A phenylalanine set among the leucines and isoleucines of a helical surface marked this site on the target, a type I restriction modification DNA specificity domain-containing protein from the Terrabacteria group. The binder was a 68-residue minibinder with two helices. All structures and outcomes described here came from model predictions, and none from experiment.

Target sequence: MANFRNGKGHEKDIVADGRYIVVNSKFISTSGQVKKFSNKQICPLFTDDILMVMSDLPNGRALAKCYLVEADDRYTLNQRIGALSVKKHNVVDTKYLFYILNRNEQLLRYDNGVDQTNLKKNDILSIRIPVPAMDVQKQIVEVLDRFDAICNDLSIGLPAEIEARQIQYEYYLDKLLTFEKMAS

Starting binder sequence: MWDELKNYFKVARPVLKQIFKEIAELEEKGELTEEEKKRKEKLEKYFKELLEAGKELSEIIEKLEKEQ

Here is the predicted structure of the unmutated complex.
């Protein structure tokens, strides 16, 4: 399925104009908008590594949130962030796996609503994922890439703020939305 | 098993609601600046694109569920 690596602490090495982006929970939770830097690349990351937040407060929005590395030699992995890489690329597409892992419910249910959640390597590696044919995986990725591109361009915030206003607009959106299963 | 893909509908619904709300707020203002007009046009385009992507994903999931 995937190889797994833990990050290491960088607190002593943070500098304002460092060469490498230190991937911590804040970096991932803000989709890369909030960055810290280091001149030390203690835990190198490579293109197609899937990064995952392993720790969060109860009811947090960052737990199991993923980030896909897009360039070599730019990032270093901080503690409490896991890095996964696909073992057999002919079986599982990396972007497909990224979308399946991102905020996956099998991981989110470790959050009991009271205590800080700390996912472990085996918690992550033991989840079950659907693996359709490669051409179907790529079709799914193409659709989800369009969702992601639009959301990033609009800089739309976390769903929690949107949920607070959901009832006000539900009537109009139900008339306009066709996302539910449709026989057509 | 396909429930993980359906989670993207949960993310998409709040996004569509936010887009719709912002369009409604712009329409309520009456007169718009050129920047506001361009923002409204972009929001309307993206609203349609998200609906189309949602339909495509729904069709893919439905096909996969039938093959089980």
């Amino acid at each position: 399925m995937a190889n797994f690596r833990n990050g290491k602490g960088h607190e002593k090495d943070i500098v304002a104009d460092g060469r490498y982006i230190v991937v911590n929970s804040k970096f991932i939770s803000t989709s890369g908008q909030v960055k810290k830097f280091s001149n030390k690349q203690i835990c190198p990351l490579f293109t197609d590594d899937i990064l995952m937040v392993m720790s969060d407060l109860p009811n947090g929005r960052a737990l199991a949130k993923c980030y896909l590395v897009e360039a070599d030699d730019r990032y270093t992995l901080n503690q409490r962030i896991g890095a996964l890489s696909v073992k057999k690329h002919n079986v599982v597409d990396t972007k497909y796996l990224f979308y399946i892992l991102n905020r996956n419910e099998q991981l989110l249910r470790y959050d009991n609503g009271v205590d800080q959640t700390n996912l472990k390597k085996n918690d992550i590696l033991s989840i079950r994922i659907p693996v359709p044919a490669m051409d179907v995986q790529k079709q799914i990725v193409e659709v989800l890439d369009r969702f992601d591109a639009i959301c990033n361009d609009l800089s739309i915030g976390l769903p929690a703020e949107i949920e607070a206003r959901q009832i006000q607009y539900e009537y109009y959106l139900d008339k306009l939305l066709t996302f539910e299963k449709m026989a057509s | 098993m396909w429930d993980e893909l359906k989670n993207y509908f949960k993310v998409a619904r709040p996004v569509l609601k936010q887009i719709f709300k912002e369009i409604a707020e712009l329409e309520e203002k009456g007169e718009l600046t050129e920047e506001e007009k361009k923002r409204k046009e972009k929001l309307e385009k993206y609203f349609k694109e998200l609906l189309e992507a949602g339909k495509e994903l729904s069709e893919i999931i439905e096909k996969l569920e039938k093959e089980q």

That phenylalanine, target Phe147, lay against binder Ala12 from the first helix and Leu50 from the second. The nonpolar surface extended to target Ile100, Ile140 and Leu144 on one side and Ile150 and Leu154 on the other. Binder Tyr8 and Tyr46 combined packing with hydrogen bonds, while binder Lys42 and Glu56 formed salt bridges with target Asp153 and Arg146. Each variant was made from the best design so far and compared with it.

The Leu5Phe/Ala12Leu variant was predicted to bind about as well as the starting design. In the first helix, Phe5 kept the leucine's contacts with target Ile100 and Ile140 and added Tyr96 and Leu144, while Leu12 met Phe147 as alanine had. The binder shifted, apparently accommodating the extra bulk without profiting from it, and the starting design was kept.

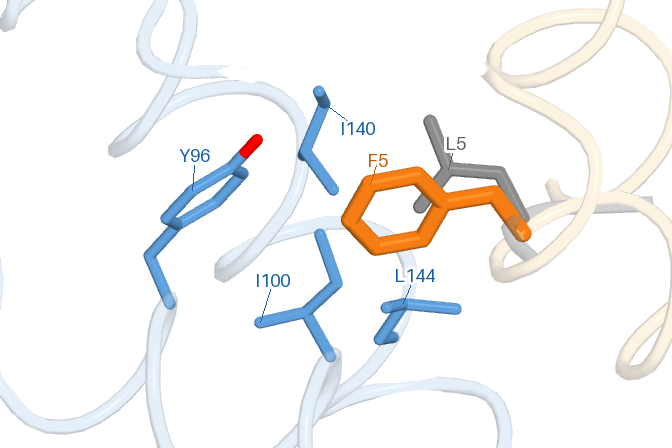
Leu5Phe beside target Tyr96, Ile100, Ile140 and Leu144, with the old side chain in gray, the new one in orange and target residues in blue. Only one of the repeated predictions is pictured each time, with dashes for its possible hydrogen bonds; some don't hold up in repeat predictions, and the text doesn't count them.

Tyr8Glu/Tyr46Met sharply weakened predicted affinity and was dropped. Tyr8 had packed against target Tyr99 and Leu144 and hydrogen-bonded to the Tyr99 backbone. Tyr46, in the second helix, had covered target Ile150 and Leu154 and hydrogen-bonded to Asp153. The variant could not be placed reliably, so its contacts were unknown. Losing two rings that each supplied packing and a polar anchor was a plausible cause, though their shares could not be separated.

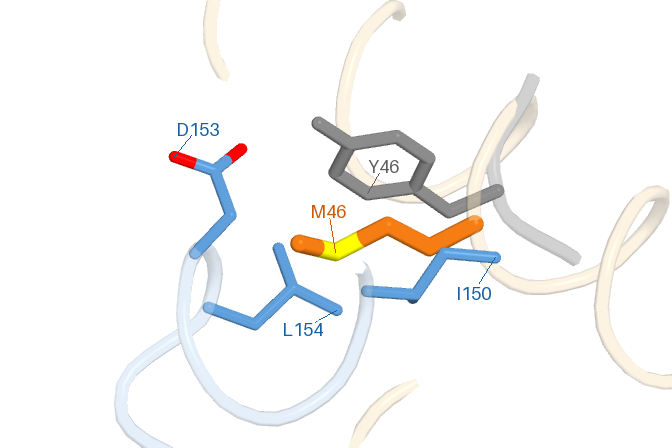
Tyr46Met near target Ile150, Asp153 and Leu154, with the variant laid onto the earlier design's pose.

Under Met1Tyr/Glu4Ser, modelled binding was impaired, and the pair was set aside. At the binder's N-terminus, Tyr1 only grazed target Pro130, where methionine had packed. Ser4, probably too short, lost the glutamate's hydrogen bond to target Gln106 and most of its contact with Ile100. Binder Leu64 also left target Val136.

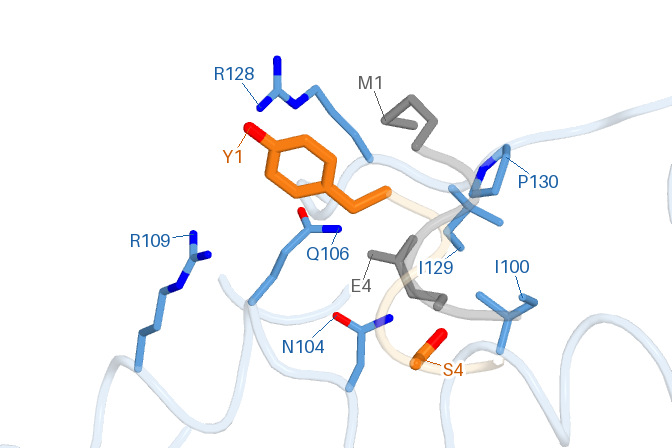
Glu4Ser and Met1Tyr near target Ile100, Asn104, Gln106 and Pro130.

Trp2Tyr/Glu4Gln ranked above the starting design in predicted binding and became the best design so far. Tyr2 retained the tryptophan's contacts with target Pro130 and Pro132. In a shifted pose, Gln4 stayed on target Ile100, added Asn104 and traded the Gln106 hydrogen bond for one to the Asn102 backbone. An amide can donate to backbone carbonyls as a carboxylate cannot, which may have helped, although neither substitution was tried alone.

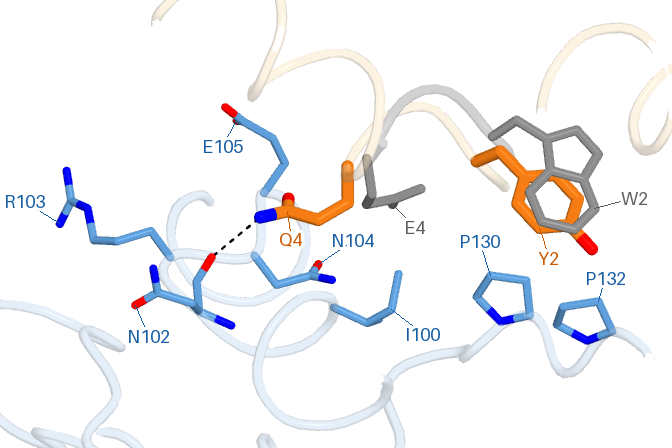
Glu4Gln and Trp2Tyr near target Ile100, Asn102, Asn104, Pro130 and Pro132.

The Gln4Phe/Leu5Phe variant probably bound worse, according to the prediction, and was not kept. Phe4 packed against target Tyr99, Ile100 and Leu144 but could not make the Asn102 hydrogen bond. Phe5 gained target Tyr96 and lost Ile100 as the binder moved. Since Phe5 had been tolerated earlier, suspicion fell on the missing amide or on crowding between neighboring rings.

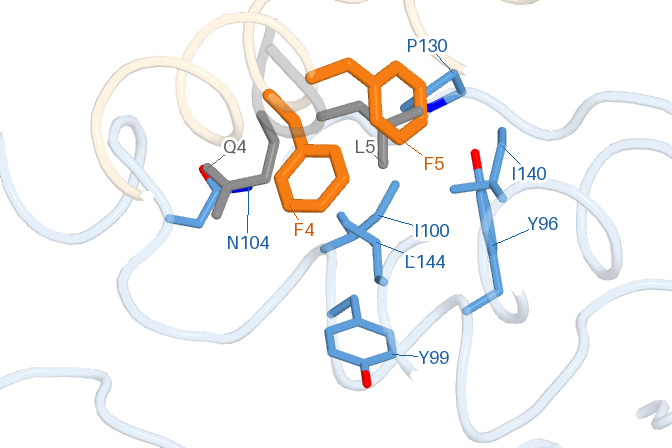
Gln4Phe and Leu5Phe among target Tyr96, Tyr99, Ile100, Ile140 and Leu144.

Val11Gly/Arg39Tyr improved computed affinity and was carried forward. Val11 had rested on target Phe147, whereas Gly11 only brushed Pro159. Position 39, in the second helix, hardly reached target Leu154 with either side chain. These contacts did not explain the gain, but the binder may have seated better as a whole. Its Tyr8 left target Phe147, reached Ala160 and regained the Tyr99 backbone hydrogen bond, while its Ala53 settled on Phe147.

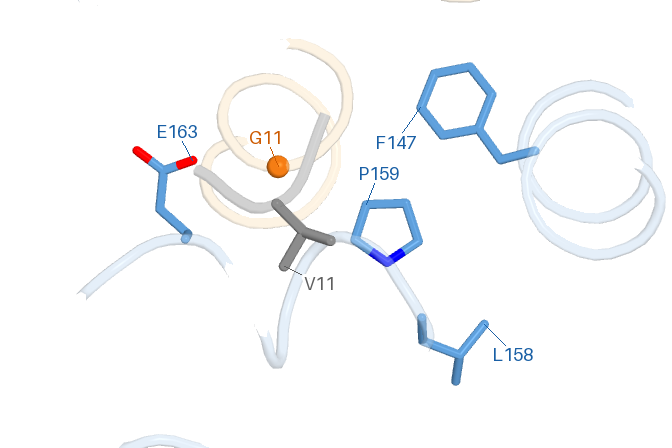
Val11Gly beside target Phe147, Leu158, Pro159 and Glu163.

With Leu43Pro/Ala53Gln, predicted binding was severely impaired, and both substitutions were discarded. Pro43 lost the leucine's faint contact with target Leu154, and a proline could well have distorted the second helix. Gln53 added contact with target Arg146 and a hydrogen bond to the Phe147 backbone, but its length may have displaced the binder. In the first helix, Tyr8, Pro14 and Val15 came away from target Ala160, Ile162 and Cys151, respectively.

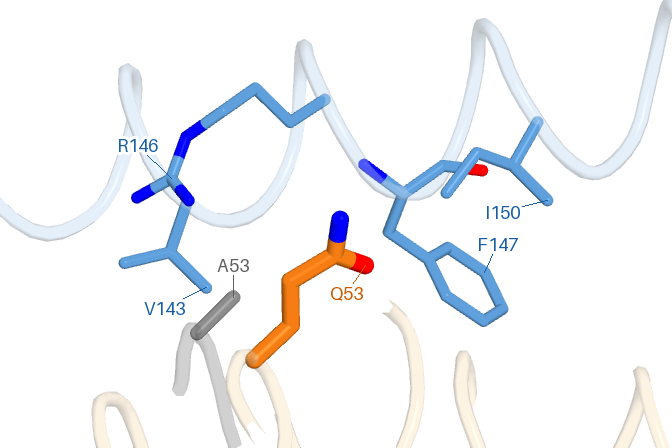
Ala53Gln against target Val143, Arg146, Phe147 and Ile150.

Val15Ile/Leu57Ile fell far below the best design so far in modelled binding and was rejected. Ile15 kept target Cys151 but lost Ile156, and Ile57, in the second helix, moved from target Phe147 to Ile140 and Val143. The shifted binder also lost its contacts with target Ala160 and Ile162. Both substitutions preserved hydrophobicity, suggesting that shape mattered at one or both positions.

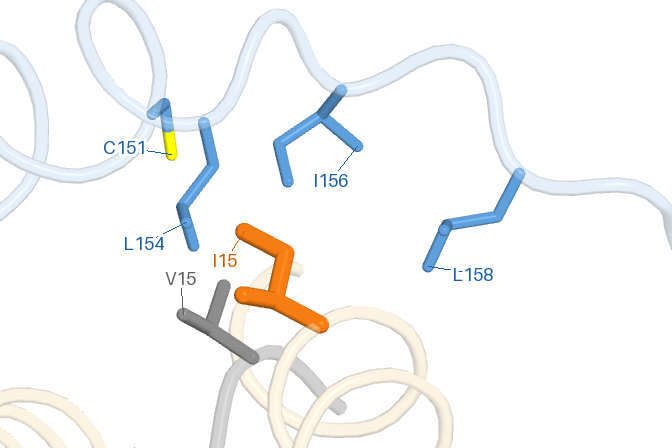
Val15Ile beside target Cys151, Leu154, Ile156 and Leu158.

The Leu16Phe/Lys17Gln variant was expected to bind far worse and went no further. Neither original residue, both in the first helix, had held a steady target contact in the best design so far. Phe16 now packed against target Leu173, and Gln17 hydrogen-bonded to Glu170. However, the binder moved, and its Tyr8, Pro14 and Leu57 lost target Ala160, Ile162 and Phe147, respectively. Peripheral contacts seemed to have come at the expense of the central fit.

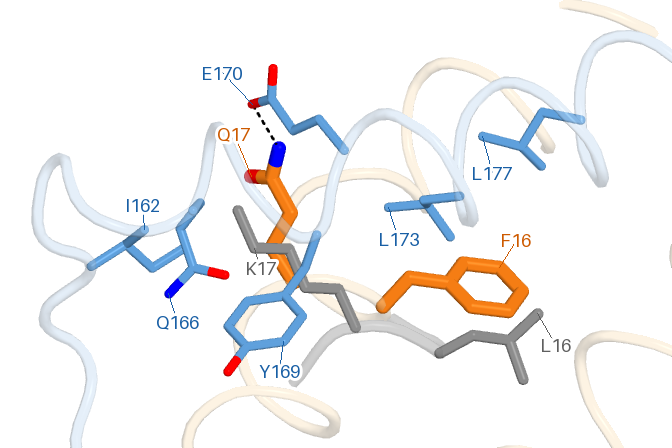
Lys17Gln and Leu16Phe near target Tyr169, Glu170, Leu173 and Leu177.

Tyr8Val/Pro14Asn greatly weakened computed affinity and was abandoned. Val8 kept only target Leu144, giving up Ala160 and both the packing and the hydrogen bond at Tyr99. Asn14 made no lasting contact where proline had met target Ile162, and the pose changed. Valine lacked the tyrosine's reach and hydroxyl, and asparagine was probably a poor match for a nonpolar partner.

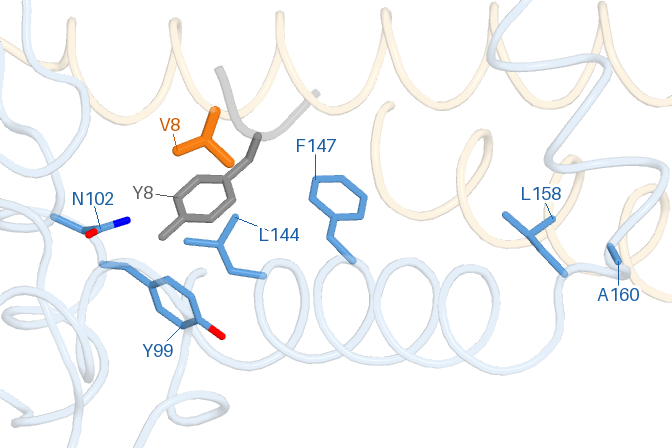
Tyr8Val near target Tyr99, Leu144, Phe147 and Ala160.

Under Asn7Lys/Pro14Val, predicted binding was improved, making this the best design so far. Asn7 had hydrogen-bonded to target Glu105. The longer, positive Lys7 formed a salt bridge with it, hydrogen-bonded to the Arg103 backbone and packed against Ala160. Val14 kept target Ile162 and added Ala164, and removing proline may also have steadied the first helix. Binder Leu51 gained target Phe179. Either substitution could have supplied the benefit.

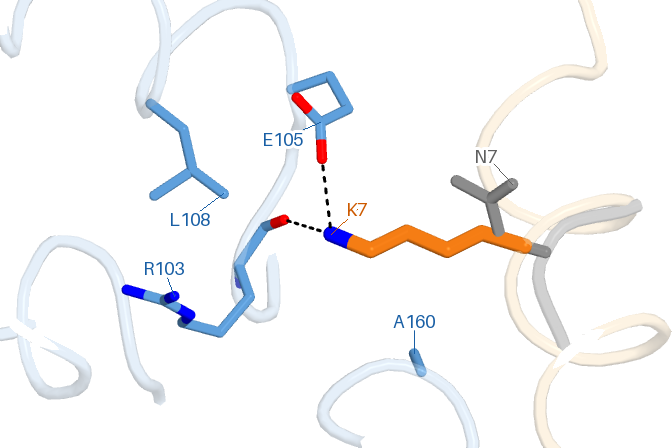
Asn7Lys beside target Arg103, Glu105, Leu108 and Ala160.

Leu50Phe/Leu57Trp placed far below the best design so far in predicted binding and was dropped. Phe50 kept target Phe147 and Ile150 and added Cys151, while Trp57 left Phe147 for Ile140, Val143 and Leu144. Binder Gln4 lost a hydrogen bond it had been making to the target Tyr99 backbone. The rings may have overfilled the interface, although Trp57 also shared with Ile57 a departure from Phe147.

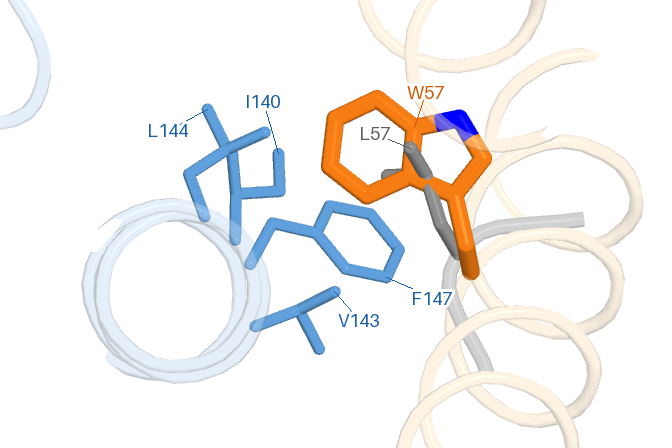
Leu57Trp among target Ile140, Val143, Leu144 and Phe147.

The Arg13Glu/Leu50Val variant was modelled as binding about equally, so the best design so far stood. Arg13 had formed a salt bridge with target Asp174, whereas Glu13 lay against Ile167 in a shifted pose. Val50 still met target Phe147 and Ile150. Binder Val15 exchanged target Cys151 for Phe147, and other gains and losses apparently balanced, suggesting that the salt bridge was dispensable.

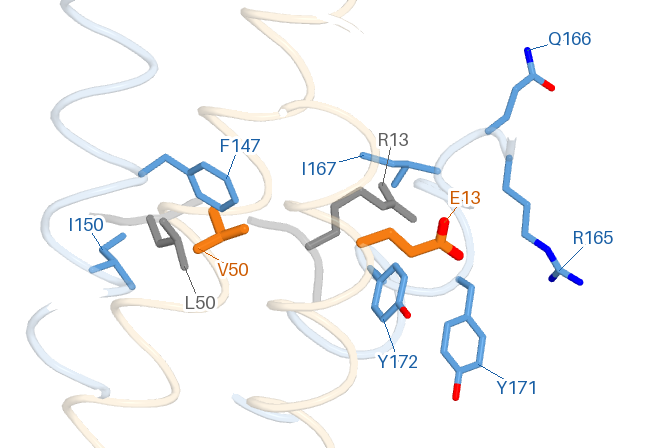
Arg13Glu and Leu50Val near target Phe147, Ile150 and Ile167.

Gln4Asn/Lys7Thr weakened expected affinity and was not retained. Asn4 still hydrogen-bonded to the target backbone, at Tyr99 and Ile100 instead of Tyr99 and Asn102, but packed against Asn104 in place of Ile100. Thr7 kept target Ala160 and lost both the Glu105 salt bridge and the Arg103 hydrogen bond. Shorter side chains seemed less able to span this polar region.

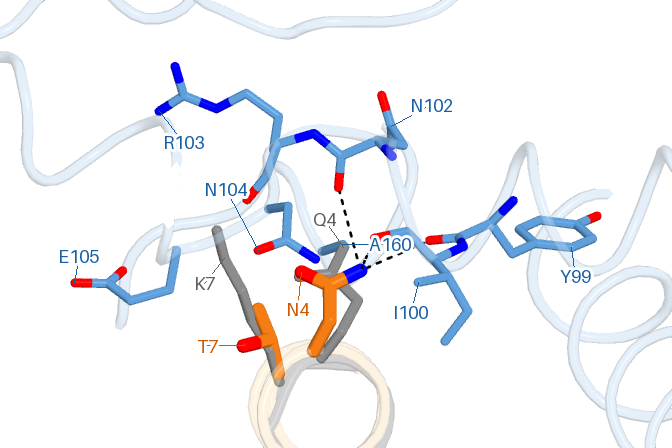
Gln4Asn and Lys7Thr near target Tyr99, Ile100, Asn102, Arg103, Glu105 and Ala160.

With Leu5Phe/Arg13Ile, computed binding was roughly preserved, and the best design so far was unchanged. Phe5 again added target Tyr96 and Leu144 to Ile100 and Ile140. Ile13 exchanged the Asp174 salt bridge for packing against target Tyr172 and Leu176. The binder shifted toward target Tyr169, while its Val15 and Leu50 lost Cys151 and Ile150, respectively, perhaps cancelling the gains.

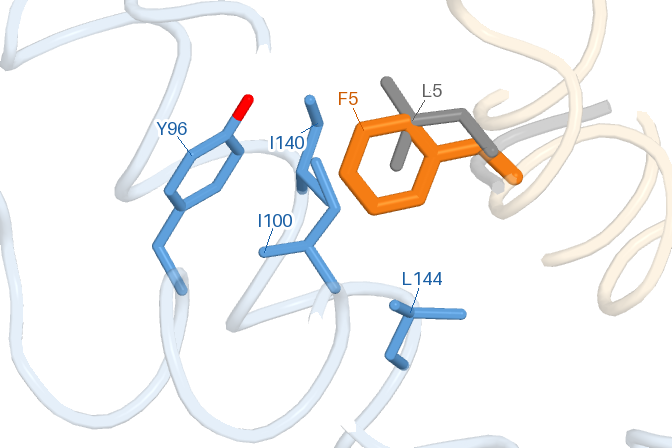
Leu5Phe against target Tyr96, Ile100, Ile140 and Leu144.

Tyr8Leu/Lys42Arg ranked far below the best design so far in predicted binding and was discarded. Leu8 held only target Leu144, losing Tyr99, Pro159, Ala160 and the backbone hydrogen bond. Arg42 kept the lysine's charge but, with the pose altered, scarcely reached target Asp153. Every replacement of Tyr8 had accompanied a large loss, which implicated the tyrosine, although each had come with a second substitution.

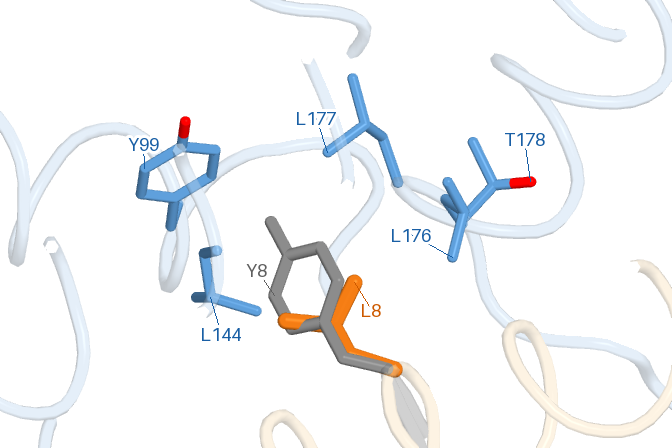
Tyr8Leu near target Tyr99, Leu144, Leu176 and Leu177, with the old binder laid onto the new pose.

The best design overall carried Trp2Tyr/Glu4Gln/Asn7Lys/Val11Gly/Pro14Val/Arg39Tyr. It was predicted to bind far better than the starting design, with a confidently modelled interface.

Final binder sequence: MYDQLKKYFKGARVVLKQIFKEIAELEEKGELTEEEKKYKEKLEKYFKELLEAGKELSEIIEKLEKEQ

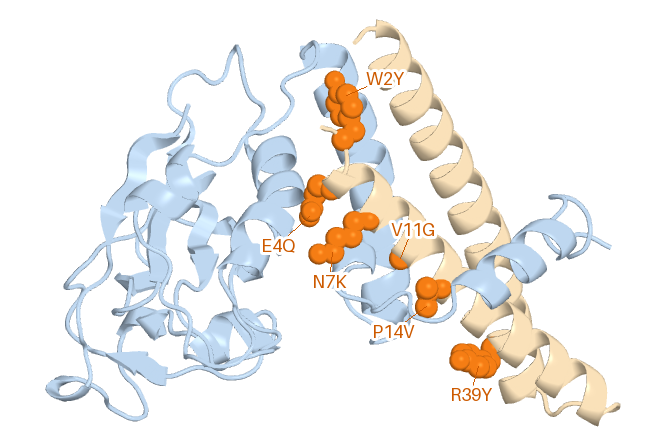
The final complex, with the target in pale blue, the binder in pale orange and side chains that differ from the start as orange spheres.

Taken together, and allowing for the pairing of substitutions, the predictions favored modest nonpolar side chains around target Phe147, supplied by binder Ala12, Leu50, Ala53 and Leu57. Beside these, they favored binder Leu5 against target Ile100 and Ile140, Val14 against Ile162 and Ala164, and Val15 against Cys151 and Ile156. Binder Tyr8 had the strongest support as an anchor, combining packing with a hydrogen bond to the target Tyr99 backbone. Binder Tyr46 played a similar part at target Ile150, Asp153 and Leu154, on thinner evidence.

At the polar edge, the predictions favored long hydrogen-bond donors: glutamine at binder position 4 for the target backbone at Tyr99 and Asn102, and lysine at position 7 for target Arg103 and Glu105. Binder Lys42 and Glu56 provided complementary charges for target Asp153 and Arg146, though their value was never isolated. Binder positions 5, 12 and 13 allowed some latitude. The changes to avoid, by these predictions, were replacing the anchoring tyrosines, shortening positions 4 and 7, introducing proline into the second helix, crowding target Phe147 from that helix, and gaining outlying contacts at the cost of the central fit.